# Questions at the Surface of a Bacterial Signal Synthase

## The target and its site

What is the target? It is an acyl-homoserine-lactone synthase from Bacteria, an enzyme family that makes signals used in quorum sensing. The chain studied here may be one domain of the protein.

Target sequence: MFNIYSVNYASMSNEKSEDLFMLRKNTFKDRLQWAVDCSDGKEVDQFDNDKTNYIFGVENGMIICGTRMIDMKYQNMLNSTFSSFFNNVNIPEGNYIESTRFFVDKERTHSLLGRKFPVTMALFLSLINYAQQHHYDGILAVASHAMMHIIRTSGWNVTVLETGVSEKR

Where does the binder sit? The binder is a 74-residue miniprotein with a short first strand and three helices. It starts out against the target helix that includes Met121, Leu125 and Ile128, the neighboring loop at Lys116 to Pro118, the loop at Trp156 and Asn157, and Ile4 near the target's start.

Starting binder sequence: SIVDYNKNQALNLIRGQVRILKKEFKKDDPSMTKAEIQKAVAEQMKRLLDVLKNKFSPETMKEMKKKAKETINE

In silico complex, binder last:
């Protein structure tokens, strides 16, 4: 049965962390050719630490999809890597969570869930629910143009804050 | 606001997914009738909502199911 979990970095089993970071390498380094650091077949960076939480979907013990979430009060990609962009953004005062490394493994989706199962939407709705449950005022995201097209087609009403940065809620 | 975290966004996502699925089923098999597409979309939306049933309140889940049914029948 497909289930969606949230888990803190420090609480993740070795099996799940290995699968997650290998899938991140396959997606962002191998398929999308992002400039990310990889070691031992895994993609992990300095923002994967004990302040970091993850949502991921699992079917038959295998991770299908996921995203990384970091409370904006901690160091993250927006306030560190992209701080020059983010510091120019004017958003209402409040508590925000950053979502990055959003992925869906299409081969696992098709073989384990079928081509029509809406994995992306399950993850979007789970992210909204997570932000609600933890009393966040909004979700901030880094999204490619391709991801932005998916978001807008989904019916999610989002605002582009700066070039190459978008916010989901 | 720039960031709007509310039930309306979840309902908009449900409506959007139904419309996406309708287009995808028709694209993959143009011979499908409207009724066949509606049934196929309903099956996928049921699977989605079952995954989410313990994440949202029963009231929100009822509204999401209603939105899906309304949009399927458009």
């Amino acid at each position: 049965m497909f289930n969606i979990y949230s888990v803190n970095y420090a609480s993740m089993s070795n099996e799940k962390s290995e699968d997650l970071f290998m899938l991140r390498k396959n997606t962002f380094k191998d398929r999308l050719q992002w400039a990310v650091d990889c070691s031992d077949g895994k993609e992990v960076d300095q923002f994967d630490n004990d302040k970091t939480n993850y949502i991921f979907g699992v079917e038959n013990g295998m991770i299908i999809c996921g995203t990384r979430m970091i409370d904006m009060k901690y160091q993250n990609m927006l306030n560190s890597t992209f701080s020059s962009f983010f510091n120019n953004v004017n958003i209402p005062e409040g508590n925000y969570i950053e979502s990055t490394r959003f992925f869906v493994d299409k081969e696992r989706t098709h073989s384990l869930l079928g081509r029509k199962f809406p994995v992306t939407m399950a993850l979007f709705l789970s992210l909204i629910n997570y932000a609600q449950q933890h009393h966040y005022d909004g979700i901030l995201a880094v999204a490619s143009h391709a991801m932005m097209h998916i978001i807008r087609t989904s019916g999610w009403n989002v605002t582009v804050l700066e070039t190459g940065v978008s916010e989901k809620r | 606001s720039i960031v709007d975290y509310n039930k309306n966004q979840a309902l908009n996502l449900i409506r959007g997914q139904v419309r996406i699925l309708k287009k995808e089923f028709k694209k993959d098999d143009p011979s499908m009738t409207k009724a066949e597409i509606q049934k196929a979309v309903a099956e996928q939306m049921k699977r989605l909502l079952d995954v989410l049933k313990n994440k949202f309140s029963p009231e929100t889940m009822k509204e999401m199911k209603k939105k899906a049914k309304e949009t399927i029948n458009e």

How should the answers be read? Structures and outcomes alike are computed: nobody has made or tested any of these binders, and every effect on binding is a prediction. Each step applies one or more replacements to the best design so far, called the parent sequence.

## Helices 1 and 2 against the target helix

Can you tell me whether Leu13→Trp + Leu48→Met affects how the binder binds the target?

It doesn't appear to: predicted binding stays about level, and the parent sequence is kept. Leu13, on helix 1, touches the target's Met121, Phe124, Leu125, Ser154 and Trp156; Trp13 trades Ser154 for Ile128. On helix 2, Met48 gives up Met121 but reaches Phe117 and Leu125. Both newcomers are still hydrophobic, which probably explains why little changes.

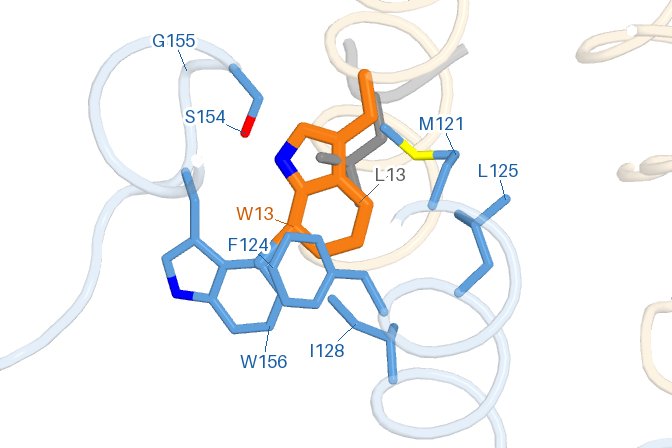
Close-up of Leu13→Trp, with the old side chain gray, the new one orange, and target residues including Met121, Leu125, Ile128 and Trp156 blue. Here and below, any dashes link polar atoms that lie close in one sampled model; the discussion ignores those that don't recur across predictions.

Up, down, or flat: how does the Arg47→Asn + Leu52→Asp variant affect binding?

Down, according to the model, so neither replacement is kept. Both positions are on helix 2. Arg47's side chain hydrogen-bonds to the backbone of the target's Leu113 and lies against Phe117; Asn47 keeps only Phe117. Leu52 sits against Leu125, a contact Asp52 loses. A charged side chain is likely a poor substitute beside that hydrophobic leucine, though the pair doesn't show which change costs more.

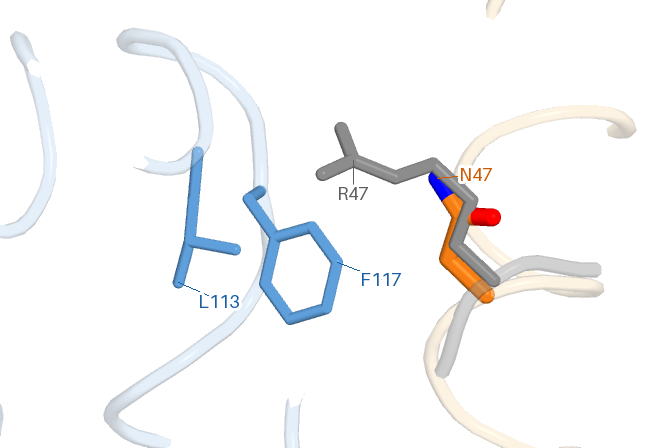
Close-up of Arg47→Asn, with the target's Leu113 and Phe117.

What consequence does Gln17→Ser + Ile20→Ser have for the binding of the binder to the target?

None to speak of; predicted binding is about unchanged, and the parent sequence stays. On helix 1, Gln17 touches the target's Pro118 and Met121, and Ser17 keeps only Met121. Ile20 merely grazes Thr153 and Ser154, while Ser20 has no steady contact. Leu13 also loses Met121. The likely reading is that these two side chains contribute little here.

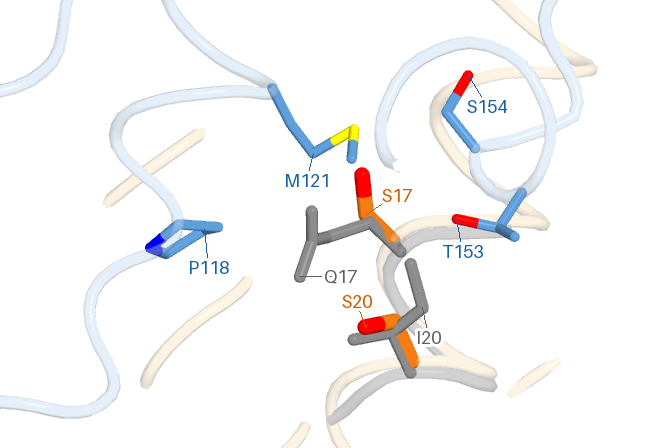
Close-up of Gln17→Ser and Ile20→Ser, with the target's Pro118, Met121, Thr153 and Ser154.

Could you check for me whether Phe25→Asn + Gln44→Ala gives the target a stronger partner than the parent sequence?

No, a far weaker one is predicted, and the parent sequence stands. Phe25 on helix 1 and Gln44 on helix 2 both rest against the target's Lys116; their replacements only graze it. Leu21 loses Lys116 too, and Gln9 no longer lies against Trp156 or Asn157. Asn and Ala are probably too small to cover the long lysine side chain, but the two effects can't be separated.

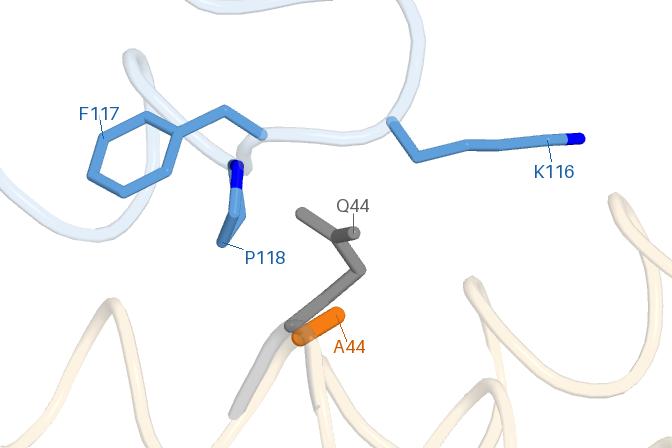
Close-up of Gln44→Ala, with the target's Lys116, Phe117 and Pro118.

What would you expect if Val3→Ile + Gln17→Phe + Gln44→Ala were applied to the binder and then tested against the target?

Expect weaker binding, on the model's prediction; nothing is carried forward. Ile3, on the first strand, gains Ile139, Trp156 and Val158 of the target. Phe17 swaps Pro118 for Thr120, Phe124, Ile150 and Ser154 while keeping Met121. Ala44 again only grazes Lys116, and Leu13 loses Met121 and Ser154. With so many contacts gained, the contacts alone don't explain the drop.

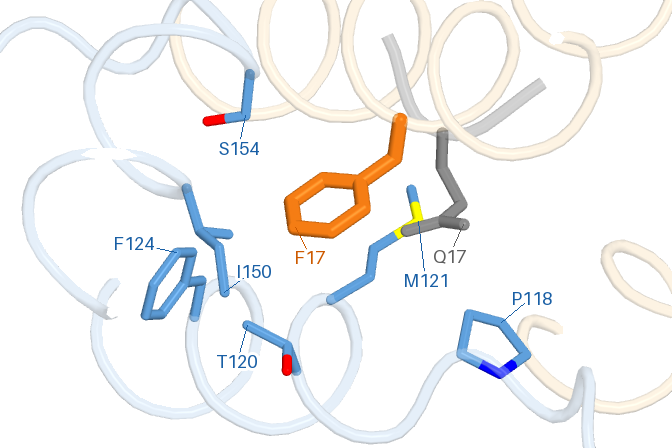
Close-up of Gln17→Phe, with target residues including Met121, Phe124, Ile150 and Ser154.

## The Lys116 edge and the turn after helix 2

Does Glu24→Met + Lys55→Asn affect how the binder binds the target?

It seems to: predicted binding weakens, and the parent sequence remains. Glu24, on helix 1, uses its backbone to hydrogen-bond with the target's Lys116; Met24 lies against that lysine without the bond. Lys55, in the loop after helix 2, hydrogen-bonds through its side chain to the backbone of Ile4 and through its own backbone to Asn129. Asn55 keeps only the Asn129 bond, perhaps because its side chain is too short to reach Ile4.

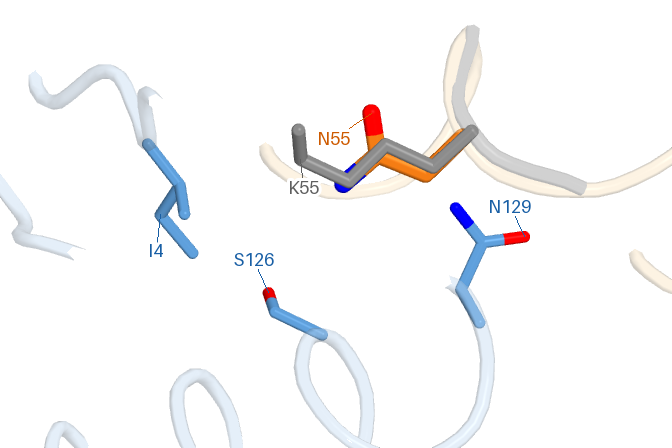
Close-up of Lys55→Asn, with the target's Ile4, Ser126 and Asn129.

Up, down, or flat: where does Leu13→Ile + Gly16→His + Gln17→Leu take binding?

Down, by prediction, and the parent sequence is unchanged. Ile13 loses the target's Phe124 and Ser154. His16 now presses on Ser154 and Gly155, where Gly16 only brushed Ser154. Leu17 keeps the same two partners as Gln17, Pro118 and Met121. Elsewhere, Leu21 lets go of Lys116 and Leu48 of Met121. The added bulk at position 16 may disturb the fit, but no single replacement is isolated.

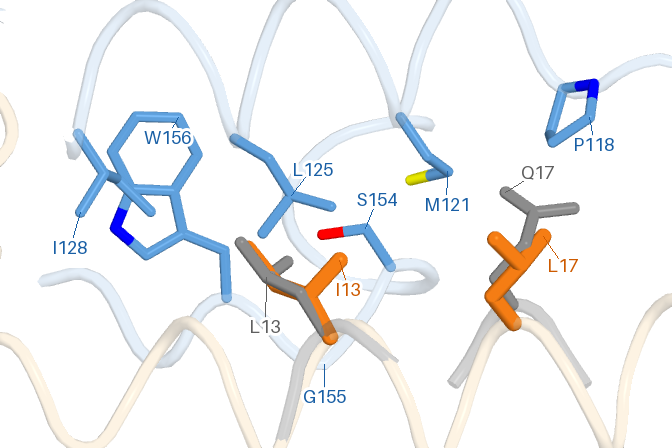
Close-up of Leu13→Ile and Gln17→Leu, with target residues including Pro118, Met121, Leu125 and Trp156.

What consequence does Gln17→Met + Leu52→His have for binding?

Binding is predicted to become weaker, so both are dropped. Met17 holds the same target residues as Gln17. His52 gains hydrogen bonds to the backbone of Ala122 and to Ser126, and touches Ala122 and Leu125, yet Phe56 loses Leu125. A polar ring may pay a price among these mostly hydrophobic neighbors that its new bonds don't repay.

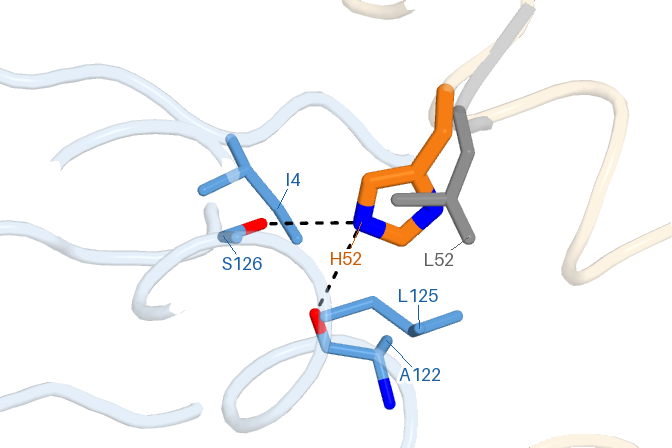
Close-up of Leu52→His, with the target's Ile4, Ala122, Leu125 and Ser126.

Is Phe25→Asn + Arg47→Glu a stronger partner for the target than the parent sequence?

No, a far weaker one, the model predicts, and the parent sequence holds. Asn25 has no steady contact with the target. Glu47 forms a salt bridge with the target's Arg115 and still touches Phe117, but the bond to Leu113's backbone is gone. Leu21, Glu24 and Gln44 all lose their contacts with Lys116. One new salt bridge apparently doesn't make up for so much lost contact.

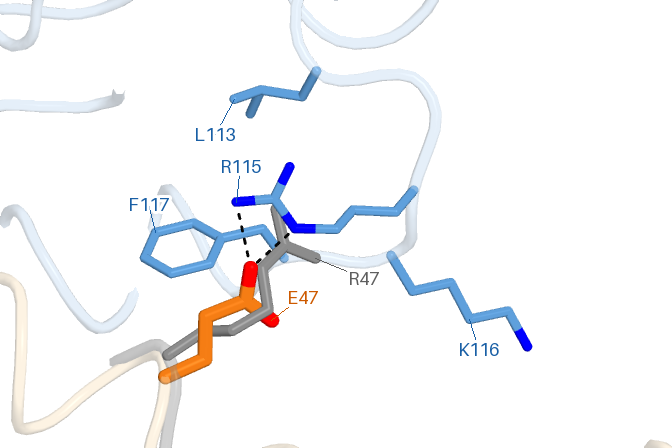
Close-up of Arg47→Glu, with the target's Leu113, Arg115, Lys116 and Phe117.

## Around Leu125 and Ile4

What would you expect from Ser31→Asp + Leu52→Phe?

Expect stronger binding, by the model's estimate: both replacements are carried forward into a new parent sequence. Residue 31, in a loop, has no steady target contact before or after. Phe52 keeps Leu125 and adds the target's Ala122 and Ser126, while Leu48 gains Leu125. In exchange, Val51 loses Ile4 and Phe56 loses Leu125. The larger hydrophobic ring at 52 is the likelier source of the gain, though the two changes weren't tried apart.

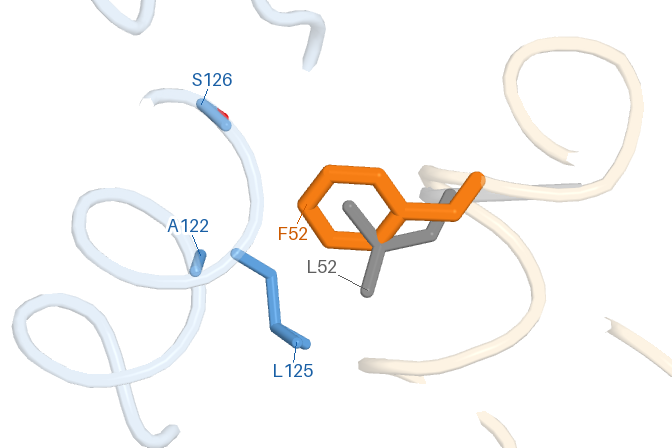
Close-up of Leu52→Phe, with the target's Ala122, Leu125 and Ser126.

Does Asn6→Asp + Val51→Ile + Phe52→Ala change how the binder binds?

It seems to: predicted binding weakens greatly, and the parent sequence, with Phe52, stays. Ala52 has no steady contact where Phe52 touched Ala122, Leu125 and Ser126. Asp6, in the loop after the first strand, loses the target's Ile128. Ile51 gains Ile4 and Phe117, and the first strand picks up contacts with Leu140, Val158 and Thr159. Alanine is probably too small to fill the space at 52, although three changes share the result.

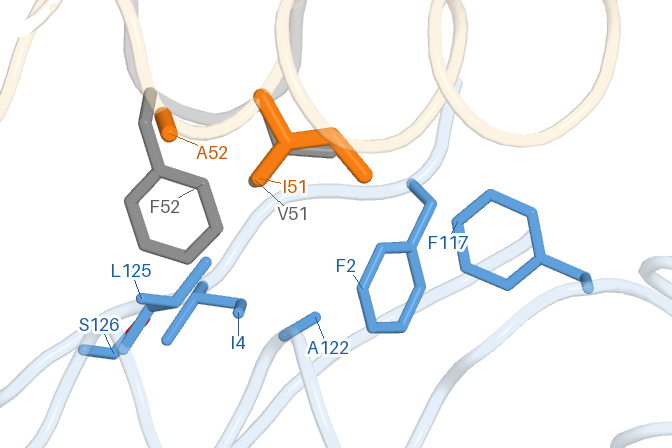
Close-up of Val51→Ile and Phe52→Ala, with target residues including Phe2, Ile4, Ala122 and Leu125.

Up, down, or flat: what does Leu48→Glu + Lys55→Met do?

Down, and by a wide margin, in the prediction; the parent sequence is kept. Leu48 normally lies against the target's Pro118, Met121, Ala122 and Leu125, and Lys55 bonds to Ile4 and Asn129. For this variant the model settles on no dependable placement, so new contacts can't be read. A negative charge set into a hydrophobic patch is a plausible cause, but losing Lys55 may matter as well.

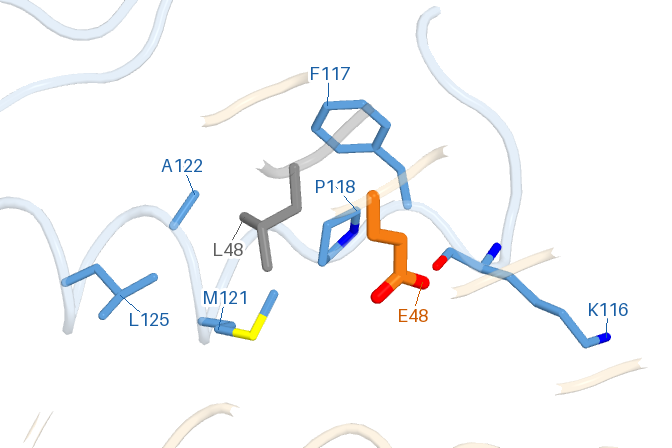
Close-up of Leu48→Glu, with target residues including Pro118, Met121, Ala122 and Leu125.

What consequence does Asn6→Ile + Lys55→Gln have for the binder's hold on the target?

Binding becomes weaker, the model predicts, and neither replacement is kept. Ile6 retains Ile128 and adds Gln132. Gln55 only grazes Ile4 and Asn129, losing both hydrogen bonds that Lys55 makes there. Val51 and Phe52 each gain contact with Ile4. The shorter Gln side chain seems unable to stand in for lysine, with the caveat that position 6 changed too.

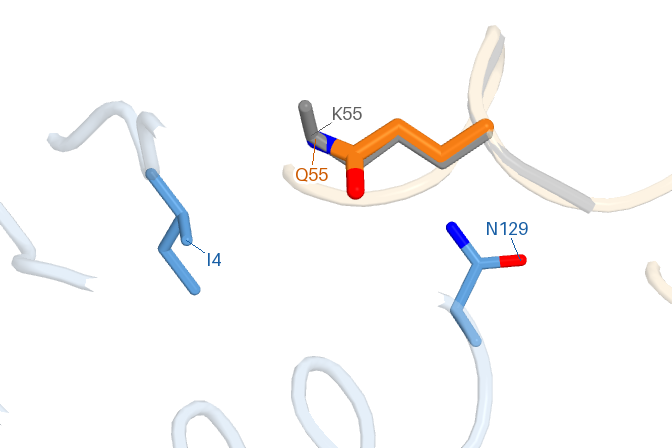
Close-up of Lys55→Gln, with the target's Ile4 and Asn129.

## The first strand and the helices behind it

Could you check whether Ser1→Met + Asp4→His + Ala10→Leu gives the target a stronger partner than the parent sequence?

Yes, a stronger partner is predicted, and all three replacements join the parent sequence. Ser1 and Asp4, on the first strand, have no steady contact beforehand. Met1 pairs backbone to backbone with the target's Ala143 and covers His145 and Met148. His4 pairs likewise with Thr159 and touches Tyr96, Leu140 and Leu161. Leu10, on helix 1, settles on Ile128, which Ala10 only brushed. Greater hydrophobic coverage probably helps, but the gain belongs to the trio.

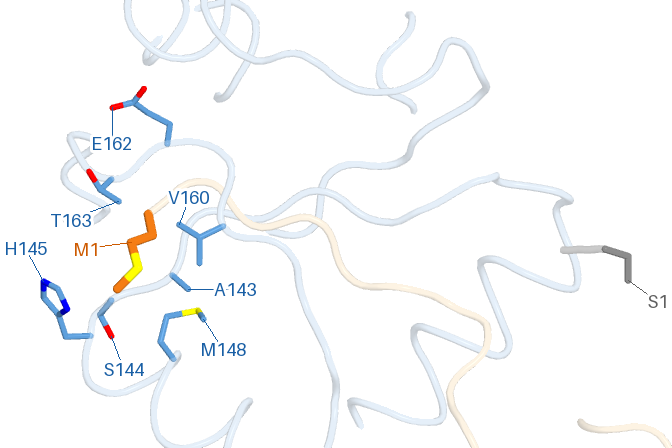
Close-up of Ser1→Met, the old binder laid onto the new pose, with target residues including Ala143, His145 and Met148.

What would you expect if Gln9→Leu + Leu48→Gln were applied?

Expect much weaker binding, if the prediction holds; the parent sequence stays. Gln9 touches the target's Trp156 and Asn157 and hydrogen-bonds to the backbone of Asn157. Leu9 gives all that up for Ile128. Gln48 gains a hydrogen bond to Pro118's backbone but loses Leu125, which Leu13 and Met64 also lose. Leucine's side chain can't form the bond that glutamine made at position 9, a likely part of the cost.

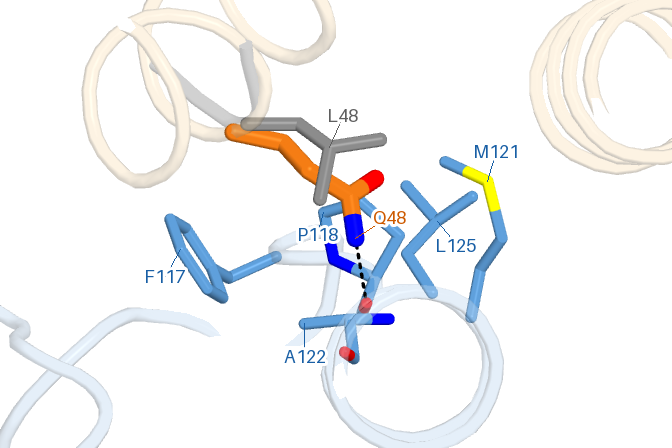
Close-up of Leu48→Gln, with target residues including Pro118, Met121, Ala122 and Leu125.

Does Met1→Gln + Arg47→Trp + Leu48→Phe affect binding to the target?

It seems to: binding weakens by a large amount in the prediction, and nothing is carried forward. Gln1 keeps the backbone pairing with Ala143 and the contact with Met148 but loses His145. Trp47 touches Leu113 and Phe117 without Arg47's hydrogen bond to Leu113's backbone. Phe48 keeps every partner of Leu48, while Met64 loses Leu125. The missing bond at 47 may contribute, yet these modest contact changes don't account for so large a fall.

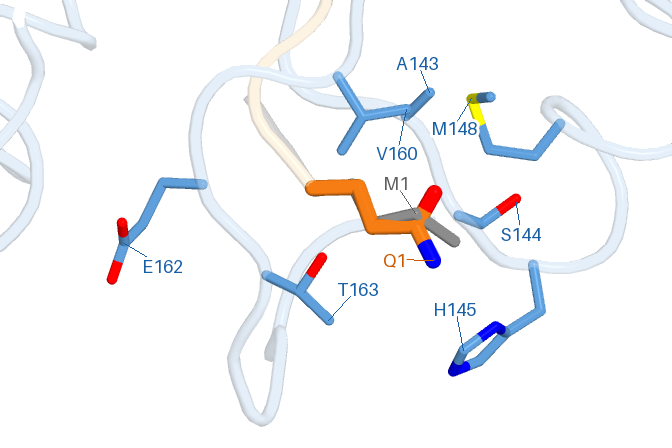
Close-up of Met1→Gln, with target residues including Ala143, His145 and Met148.

Up, down, or flat: how does the Phe25→Val + Phe56→Val variant fare?

Down, far down, by the model's reckoning, so the parent sequence is retained. Val25 only grazes the target's Lys116, and Val56, in the loop after helix 2, only grazes Asn129. Leu10 and Leu13 gain contacts with Leu125 and Ile128, and Val51 with Ile4, but Met64 loses Leu125. Valine is smaller than phenylalanine and has no aromatic ring, so it probably covers these spots less well.

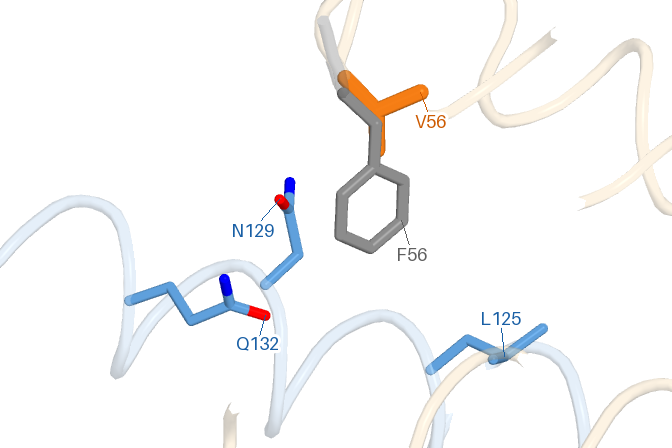
Close-up of Phe56→Val, with the target's Leu125, Asn129 and Gln132.

## The whole interface

Which design is best overall? It is the parent sequence that came out of the Ser1→Met + Asp4→His + Ala10→Leu step, which also carries Ser31→Asp and Leu52→Phe. It is predicted to bind far better than the starting binder.

Final binder sequence: MIVHYNKNQLLNLIRGQVRILKKEFKKDDPDMTKAEIQKAVAEQMKRLLDVFKNKFSPETMKEMKKKAKETINE

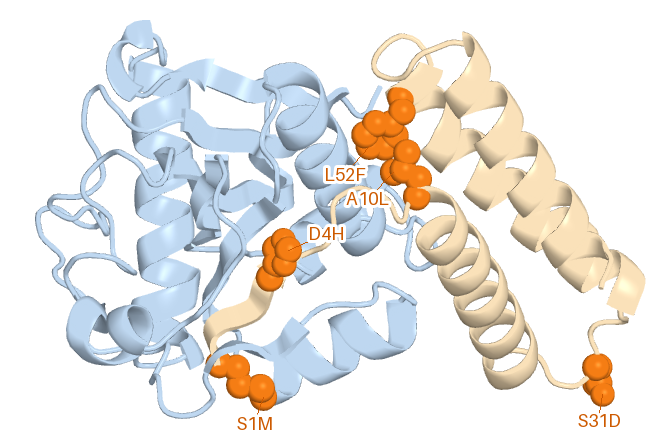
The whole final complex, with the target pale blue, the binder pale orange, and the side chains that differ from the start shown as orange spheres.

What does this target want from a binder? The predictions favor a hydrophobic core on helix 2, facing Met121, Ala122 and Leu125. Position 52 does best with Phe; sets carrying Asp, His or Ala there all fall. Position 48 suits Leu, and Met is tolerated alongside Trp13, while sets with Glu, Gln or Phe do much worse.

Around that core, the predictions favor keeping Lys55 for Ile4 and Asn129, Arg47 for Leu113's backbone, and Phe25 against Lys116. Every set that changes one of them loses, though always with other changes present. Gln44 and Gln9 look worth keeping on the same terms. Position 17 is more forgiving: Ser costs nothing noticeable, whereas sets with Phe, Leu or Met bring no gain.

On the first strand, backbone pairing plus Met1 and His4 is favored, with Leu10 behind it, as a group. What should be avoided is charge or lost bulk in the hydrophobic core, and trust in a new contact for its own sake: several variants gain contacts and are still predicted to bind worse.